Designing a minibinder for carbon monoxide dehydrogenase subunit G

The binder covers a largely hydrophobic surface of carbon monoxide dehydrogenase subunit G, formed by a pair of strands, neighboring loops and a helical stretch edged with basic side chains. All structures and outcomes here are computed, so every effect on binding is a prediction.

Target sequence: MELEGSRTIAADRQTVWAKLNDPETLKACISGCQELTGSPEEGFEATVVQKVGPVKATFKGQVRLENLNPPESYTLVGEGKGGVAGFAKGSADVKLTEVPEGTQLDYKVDAQVGGKLAQLGNRIVGGFARKMADQFFESFKDQVEGAPAA

Starting binder: GPYYEEYLFALFLLYDAAKEEGDKEAAERFRRLAEEFRKRRGEMTEKDEEEFWKEIQKALEDFQ

A model of the two together, with the target as the first chain:
């Protein structure tokens, strides 16, 4: 499934680009992320905790950056651990454009699930994907606009 | 079993969806399934896991 969004961030493009490639910023923007380790060259491993009431669900996945075109665009690629059947992956194409108010960030998300997760249907999976993308990019905007220089 | 993380993730997605919709009864049902599944980890046979997935599917049908 696919979805798109746009945000205007009150910072210059180079600043936005630096934050998009900063592991601490990425970790802060991934909902439930407890650890994000690795590097752009090796890819990142993420440990994410979500809750089902009192039950703590810990998930592991990989995040990598592809098609880097500094300071303008890249592709963020994430996937969850697959068992025998595999289960989830997604990508976000991100493009930065200079505008009078700062930087316009455009994104296009593509998410796919397989195996038993596909049996949940598009309403469940698509709703989650939209929620995750919205949370990530809103948090990112807040991080860039609210952060001291660093 | 080989599907533990996939089943638990499925229950998370269903629980999250039920909460977003304000369906407290469905959210409670998915929460109970998640607790049962976590408690039985390492104790379930392949047949037990198939039956558990059928329970998840029934809960999904009732939620929709």
């Amino acid at each position: 499934m696919e979805l798109e969004g746009s945000r205007t961030i009150a910072a210059d493009r180079q600043t936005v680009w630096a934050k998009l490639n900063d592991p601490e910023t990425l970790k802060a923007c991934i909902s439930g992320c407890q650890e994000l380790t690795g590097s752009p060259e090796e890819g990142f491993e993420a440990t994410v905790v979500q809750k089902v009431g009192p039950v703590k669900a810990t998930f592991k996945g990989q995040v990598r950056l592809e098609n880097l075109n500094p300071p303008e665009s890249y592709t963020l690629v994430g996937e969850g651990k697959g068992g025998v059947a595999g289960f989830a992956k997604g990508s976000a194409d991100v493009k930065l454009t200079e505008v009078p108010e700062g930087t316009q960030l455009d994104y296009k998300v593509d998410a796919q699930v397989g195996g038993k997760l596909a049996q949940l249907g598009n309403r469940i999976v698509g709703g989650f994907a939209r929620k995750m993308a919205d949370q990530f990019f809103e948090s990112f905007k807040d991080q860039v606009e609210g952060a001291p220089a660093a | 079993g080989p599907y533990y993380e996939e089943y638990l993730f499925a229950l998370f997605l269903l629980y999250d969806a039920a909460k977003e919709e304000g369906d407290k009864e469905a959210a409670e049902r998915f929460r109970r399934l998640a607790e049962e599944f976590r408690k039985r980890r390492g104790e379930m046979t392949e047949k037990d896991e198939e039956e558990f997935w059928k329970e998840i599917q029934k809960a999904l049908e009732d939620f929709q």

The binder has three helices. The first lies along the hydrophobic surface, the second meets the target's strand turn at Gly53 and Pro54, and the third reaches the target's helical face around Leu120. Each design modifies the running best, initially the starting binder. Substitutions always refer to the binder.

1. L14Y and R38Y replace a leucine touching target Leu120 and Ile124 and an arginine against target Val55. The variant is predicted to be strongly affinity-reducing. Both tyrosines keep those partners, but binder Phe9, Ala10 and Ala34 each lose a hydrophobic contact, suggesting that the added bulk disturbs neighboring packing.

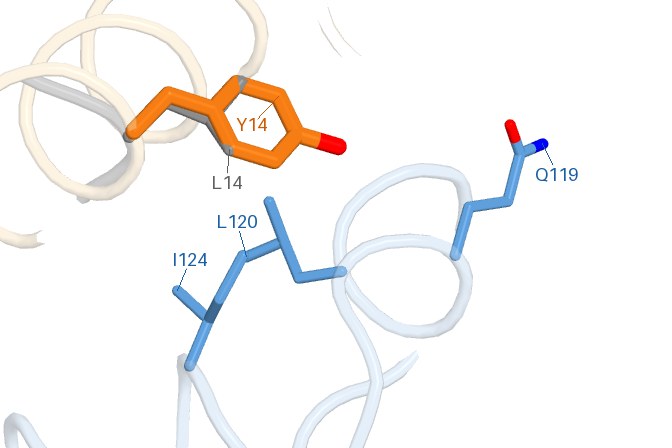
L14Y beside target Gln119, Leu120 and Ile124, with the old side chain gray, the new one orange and target residues blue. Throughout, dashed lines are the polar contacts of just the one model drawn; the discussion ignores those that don't recur across predictions.

2. F12S removes a ring contacting target Gln50, Val52 and Phe128. In helix 3, Q57M replaces a hydrogen-bond partner of target Gln119, K58R changes a noncontacting residue, and L60F replaces a leucine against target Leu120. Estimated affinity is close to that of the running best, which stays. Ser12 makes little contact, while Met57 meets target Gln119 and Phe60 extends to target Ile124, so gains may offset losses.

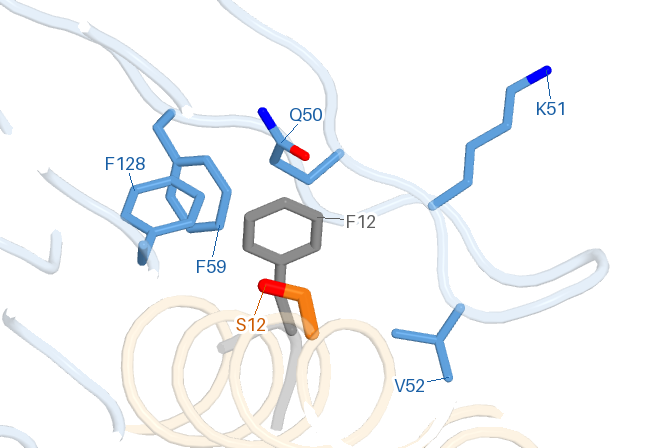
F12S with target Gln50, Val52 and Phe128.

3. F63E and Q64W alter the C-terminus, where phenylalanine touches target Ile124 and glutamine grazes target Leu120 and Arg123. The computed outcome is strongly negative for binding. Trp64 reaches target Arg123 and Ile124, but Glu63 makes no lasting contact. The binder moves and its Phe9 leaves target Phe59 and Phe128, apparently a poor trade for peripheral contacts.

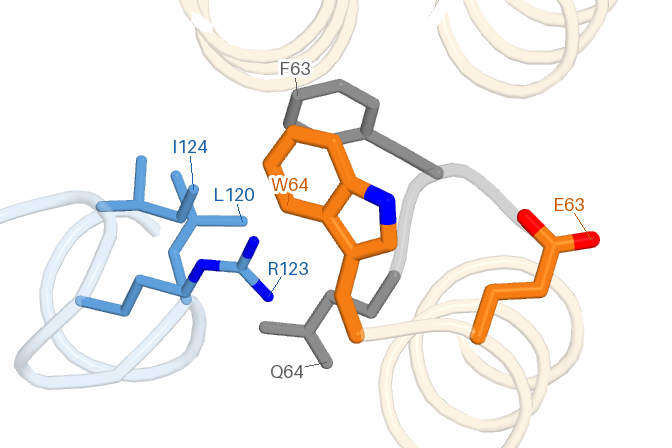
Q64W and F63E near target Leu120, Arg123 and Ile124.

4. E6D shortens a glutamate that touches target Phe87 and hydrogen-bonds to the backbone of target Lys116 and Leu117. Y15F takes the hydroxyl from a tyrosine that lies against target Val52 and bonds to the Gly53 backbone. The prediction classes this pair as strongly affinity-reducing. Asp6 bonds to the target's Val84 backbone instead, and Phe15 loses contact, plausibly loosening helix 1 at both sites.

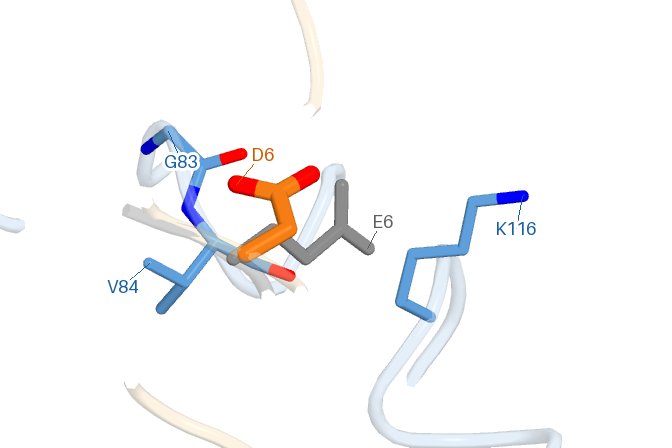
E6D with target Gly83, Val84 and Lys116, the old binder overlaid on the new pose.

5. Y3V changes a noncontacting loop residue, while E6D again shortens the glutamate beside target Phe87, Lys116 and Leu117. Affinity is estimated to be lower than that of the running best. Val3 stays clear of the target, and Asp6 again turns to the target's Val84 backbone. Aspartate is probably too short to preserve the glutamate's packing.

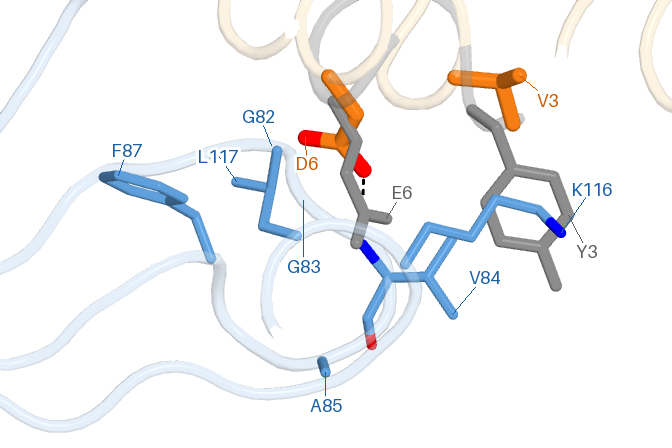
E6D and Y3V with target Val84, Phe87, Lys116 and Leu117.

6. A10Y enlarges an alanine facing target Leu120, and L14V shortens the leucine against target Leu120 and Ile124. Compared with the running best, the computed effect on binding is negative. Tyr10 spreads across target Ala85, Lys116, Leu117 and Leu120, while Val14 hardly reaches its partners. The binder repositions and its Glu6 leaves target Lys116, perhaps because the ring needs more room than is available.

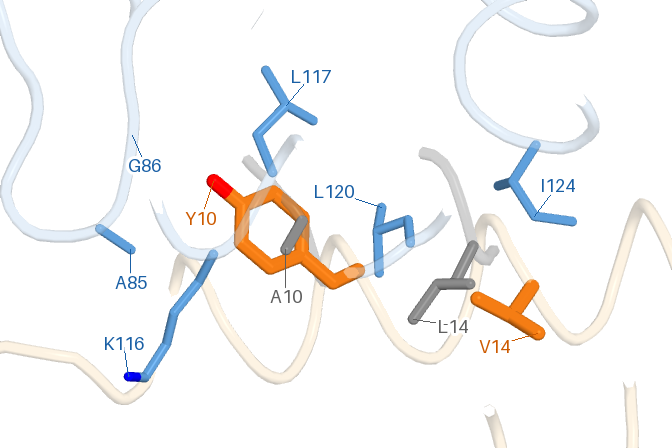
A10Y and L14V with target Ala85, Lys116, Leu117, Leu120 and Ile124.

7. E20D shortens a glutamate salt-bridged to target Lys131, and Q57M replaces the glutamine hydrogen-bonded to target Gln119. The pair is predicted to be affinity-enhancing and becomes the running best. Asp20 keeps the salt bridge, Met57 rests against target Gln119, and binder Leu60 gains target Ile124, although binder Phe9 loses target Phe128. Closer helix 3 packing may help, but neither substitution is isolated.

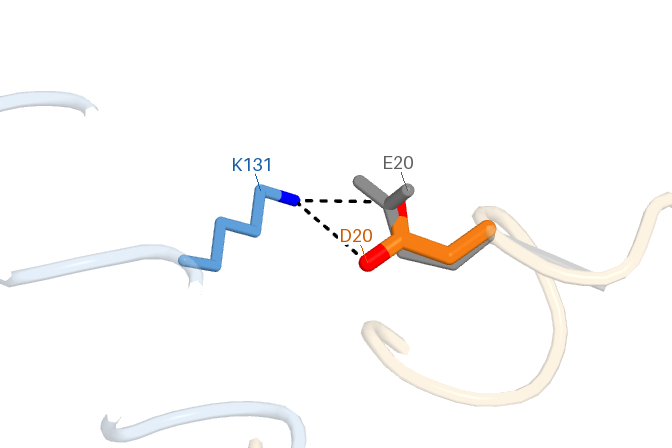
E20D beside target Lys131.

8. L8I, F12Y, D20N and R38I change residues that respectively contact target Ala57, the Gln50/Val52/Phe128 patch, Lys131 and Val55. Affinity is estimated to be about that of the running best, which is retained. All keep their partners. Tyr12 adds a hydrogen bond to target Gln50, and Asn20 replaces the salt bridge with a hydrogen bond, so the interface is largely conserved.

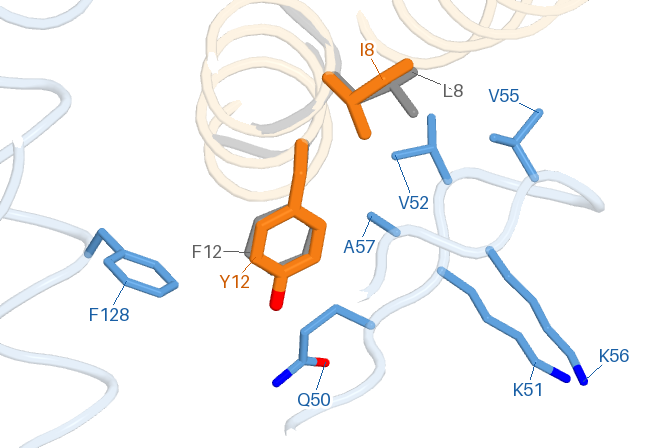
F12Y and L8I with target Gln50, Val52, Ala57 and Phe128.

9. W53Q removes a tryptophan that covers target Lys116, Gln119 and Leu120 and hydrogen-bonds to Gln119, while M57S shortens the methionine against that same glutamine. The computed result is sharply negative for binding. Gln53 retains only target Lys116, and Ser57 disengages. These smaller polar residues probably leave helix 3 too little surface to bury.

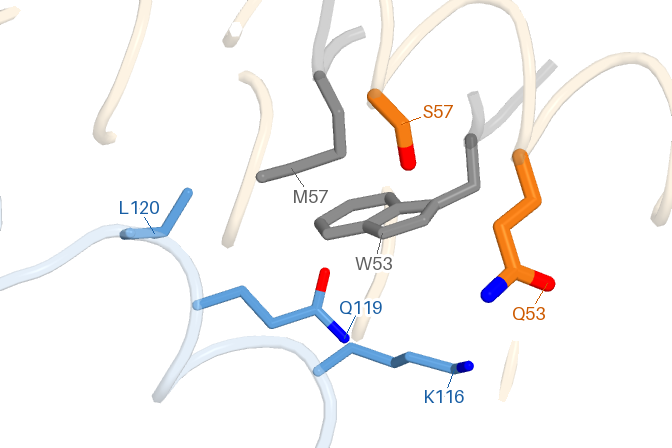
W53Q and M57S with target Lys116, Gln119 and Leu120.

10. F9M, F12H and Y15E replace rings contacting target Phe59 and Leu117, the Gln50/Val52/Phe128 patch, and Val52, respectively. D16Q neutralizes a salt-bridge partner of target Lys131. The predicted classification is strongly affinity-reducing. The binder settles differently, with Met9 and His12 toward the target's strand turn, Glu15 detached and Gln16 only brushing target Lys131. Losing aromatic surface and charge together likely undermines the original placement.

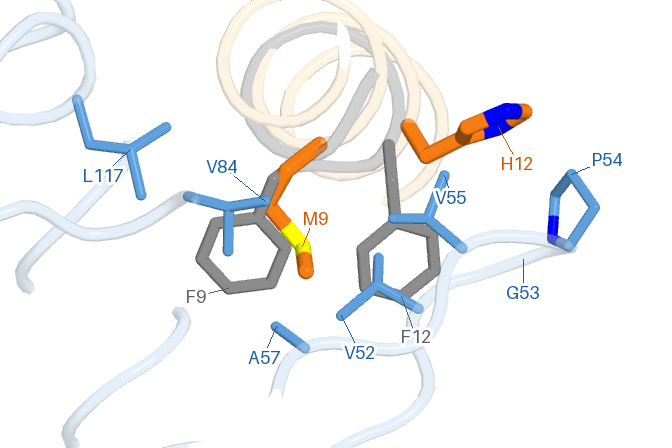
F9M and F12H with target Val52, Pro54, Val55 and Leu117, the old binder overlaid on the new pose.

11. F12Y adds a hydroxyl to the ring against target Gln50, Val52 and Phe128, and Y15F removes one from the ring against target Val52. Estimated affinity is far below that of the running best. Tyr12 moves toward target Gly53, Pro54 and Val55, Phe15 loses contact, and binder Asp16 loses its salt bridge. Since F12Y is tolerated in design 8, suspicion falls on Y15F, which also features in design 4.

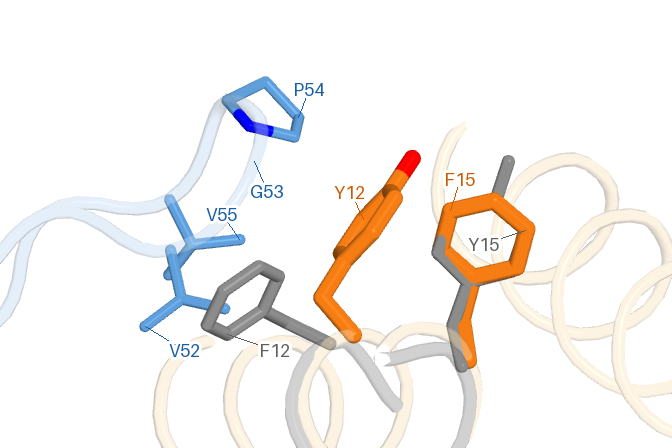
F12Y and Y15F with target Val52, Gly53, Pro54 and Val55, the old binder overlaid on the new pose.

12. A10K and A34F enlarge alanines facing target Leu120 and target Val52 and Val55, respectively. D16N and E21L remove charges paired with target Lys131 and Arg123. Against the running best, the computed effect is strongly unfavorable. Lys10 reaches target Lys116, Leu117 and Leu120, and Phe34 meets target Val52 and Ala57, but both salt bridges disappear. Crowding and poorer charge complementarity could each contribute.

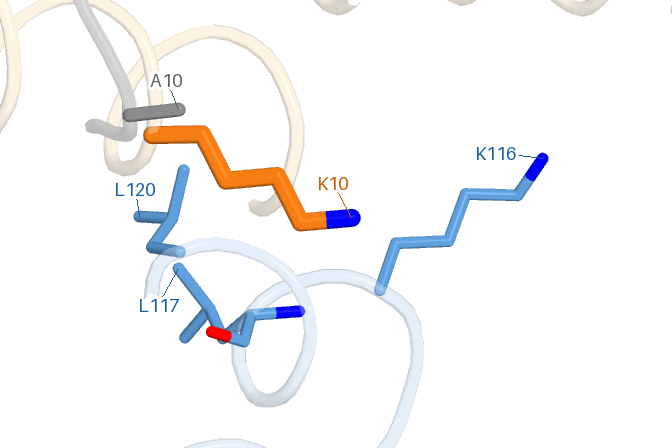
A10K with target Lys116, Leu117 and Leu120.

13. F9L and L13H change central residues touching target Phe59 and Leu117, and target Leu120 and Phe128. R31Y replaces an arginine along the target's strand turn, and F63L a ring against target Ile124. The set is predicted to be strongly affinity-reducing. Leu9 leaves target Phe59, His13 leaves target Leu120, Tyr31 loses target Gly53, and Leu63 scarcely makes contact. A polar histidine may be particularly costly amid hydrophobic side chains.

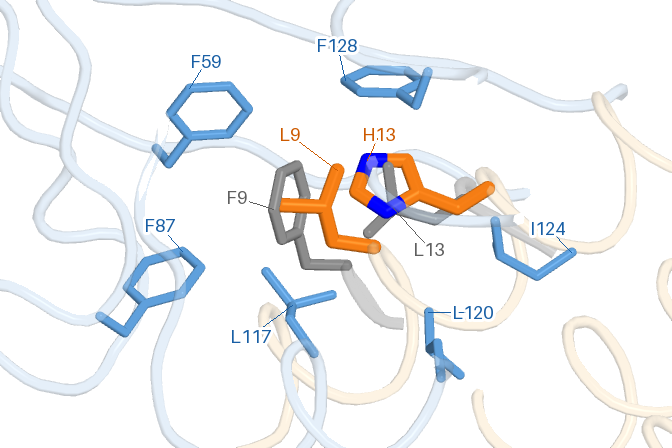
L13H and F9L with target Phe59, Phe87, Leu117, Leu120 and Phe128.

14. E5L changes a glutamate grazing target Phe59 and Gly83, and A10G removes the methyl against target Leu120. D20K and E35K reverse charges beside target Lys131 and target Pro54 and Val55, respectively. Affinity is estimated to fall far below that of the running best. The binder is displaced, Gly10 makes only slight contact, and the other new residues disengage. Repulsion from target Lys131 and glycine's weak helix propensity are plausible causes.

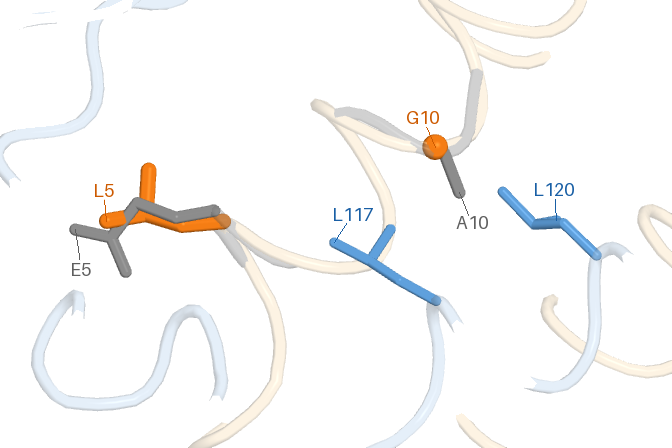
E5L and A10G with target Leu117 and Leu120, the old binder overlaid on the new pose.

15. E6V replaces the glutamate against target Phe87, Lys116 and Leu117, and L13M the leucine against target Leu120 and Phe128. R31A and R38Q remove arginines along target Val52 to Pro54 and at target Val55. The computed outcome is positive for binding, and this becomes the running best. Val6 gives up a backbone hydrogen bond but nestles among target Val84, Phe87 and Leu117. Met13 adds target Leu117, Gln38 keeps target Val55, and Ala31 largely withdraws. Binder Phe9 regains target Phe128, suggesting better hydrophobic packing overall, though no single substitution can be credited.

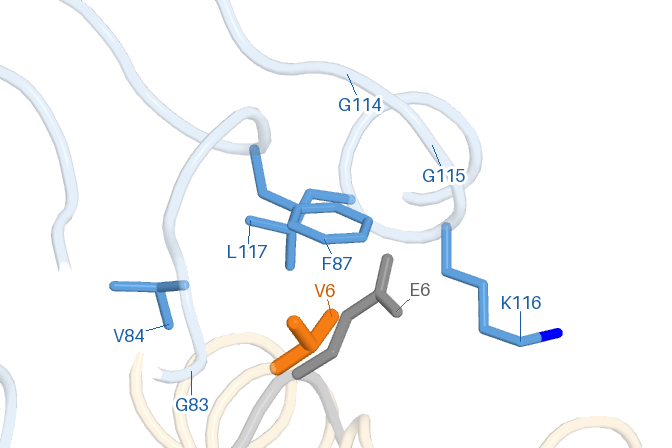
E6V with target Val84, Phe87, Lys116 and Leu117.

16. A10H enlarges the alanine against target Leu120, and L11V shortens a leucine that skims target Val52. The predicted effect is a large reduction in affinity. Val11 remains marginal, while His10 contacts target Lys116, Leu117 and Leu120 and bonds to the Leu117 backbone. Binder Val6 loses target Val84 and binder Tyr3 loses target Phe87, consistent with a larger residue disturbing the seating of helix 1.

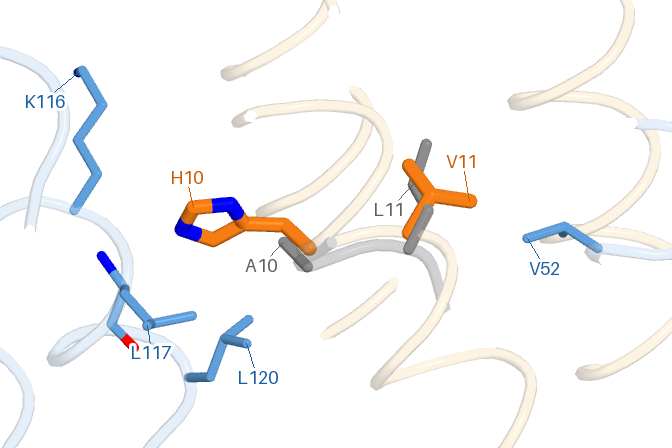
A10H and L11V with target Val52, Lys116, Leu117 and Leu120.

The overall best is design 15, carrying E20D and Q57M together with E6V, L13M, R31A and R38Q. Its interface is modeled with confidence, and it is predicted to bind far better than the starting binder.

Final binder: GPYYEVYLFALFMLYDAAKDEGDKEAAERFARLAEEFQKRRGEMTEKDEEEFWKEIMKALEDFQ

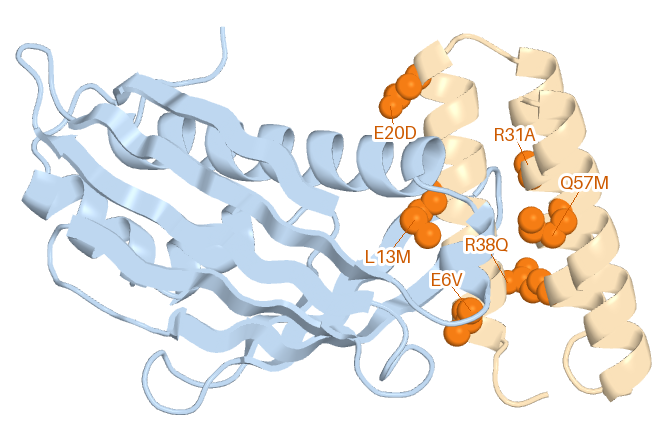
The final complex, with the target pale blue, the binder pale orange and side chains that differ from the start as orange spheres.

The predictions favor a closely fitted hydrophobic face on helix 1, although the grouped substitutions make each positional preference an inference. Binder Val6, Phe9, Met13 and Leu14 cover target Val84, Phe87, Phe59, Leu117, Leu120, Ile124 and Phe128. Position 10 appears to need alanine, since every design with a larger residue or glycine there fares worse. Binder Tyr15 is favored at the target's Gly53 backbone, where its hydroxyl can hydrogen-bond, while position 12 is more forgiving.

Around this core, the models favor Trp53 and Met57 on the binder against target Gln119, with binder Leu60 over target Leu120 and Ile124. Target Lys131 suits acidic residues at binder positions 16 and 20, with asparagine also tolerated at 20. The predictions argue against aspartate at position 6, polar replacements in the hydrophobic center, positive charge facing target Lys131, and bulky additions that gain local contacts while unseating the rest of helix 1.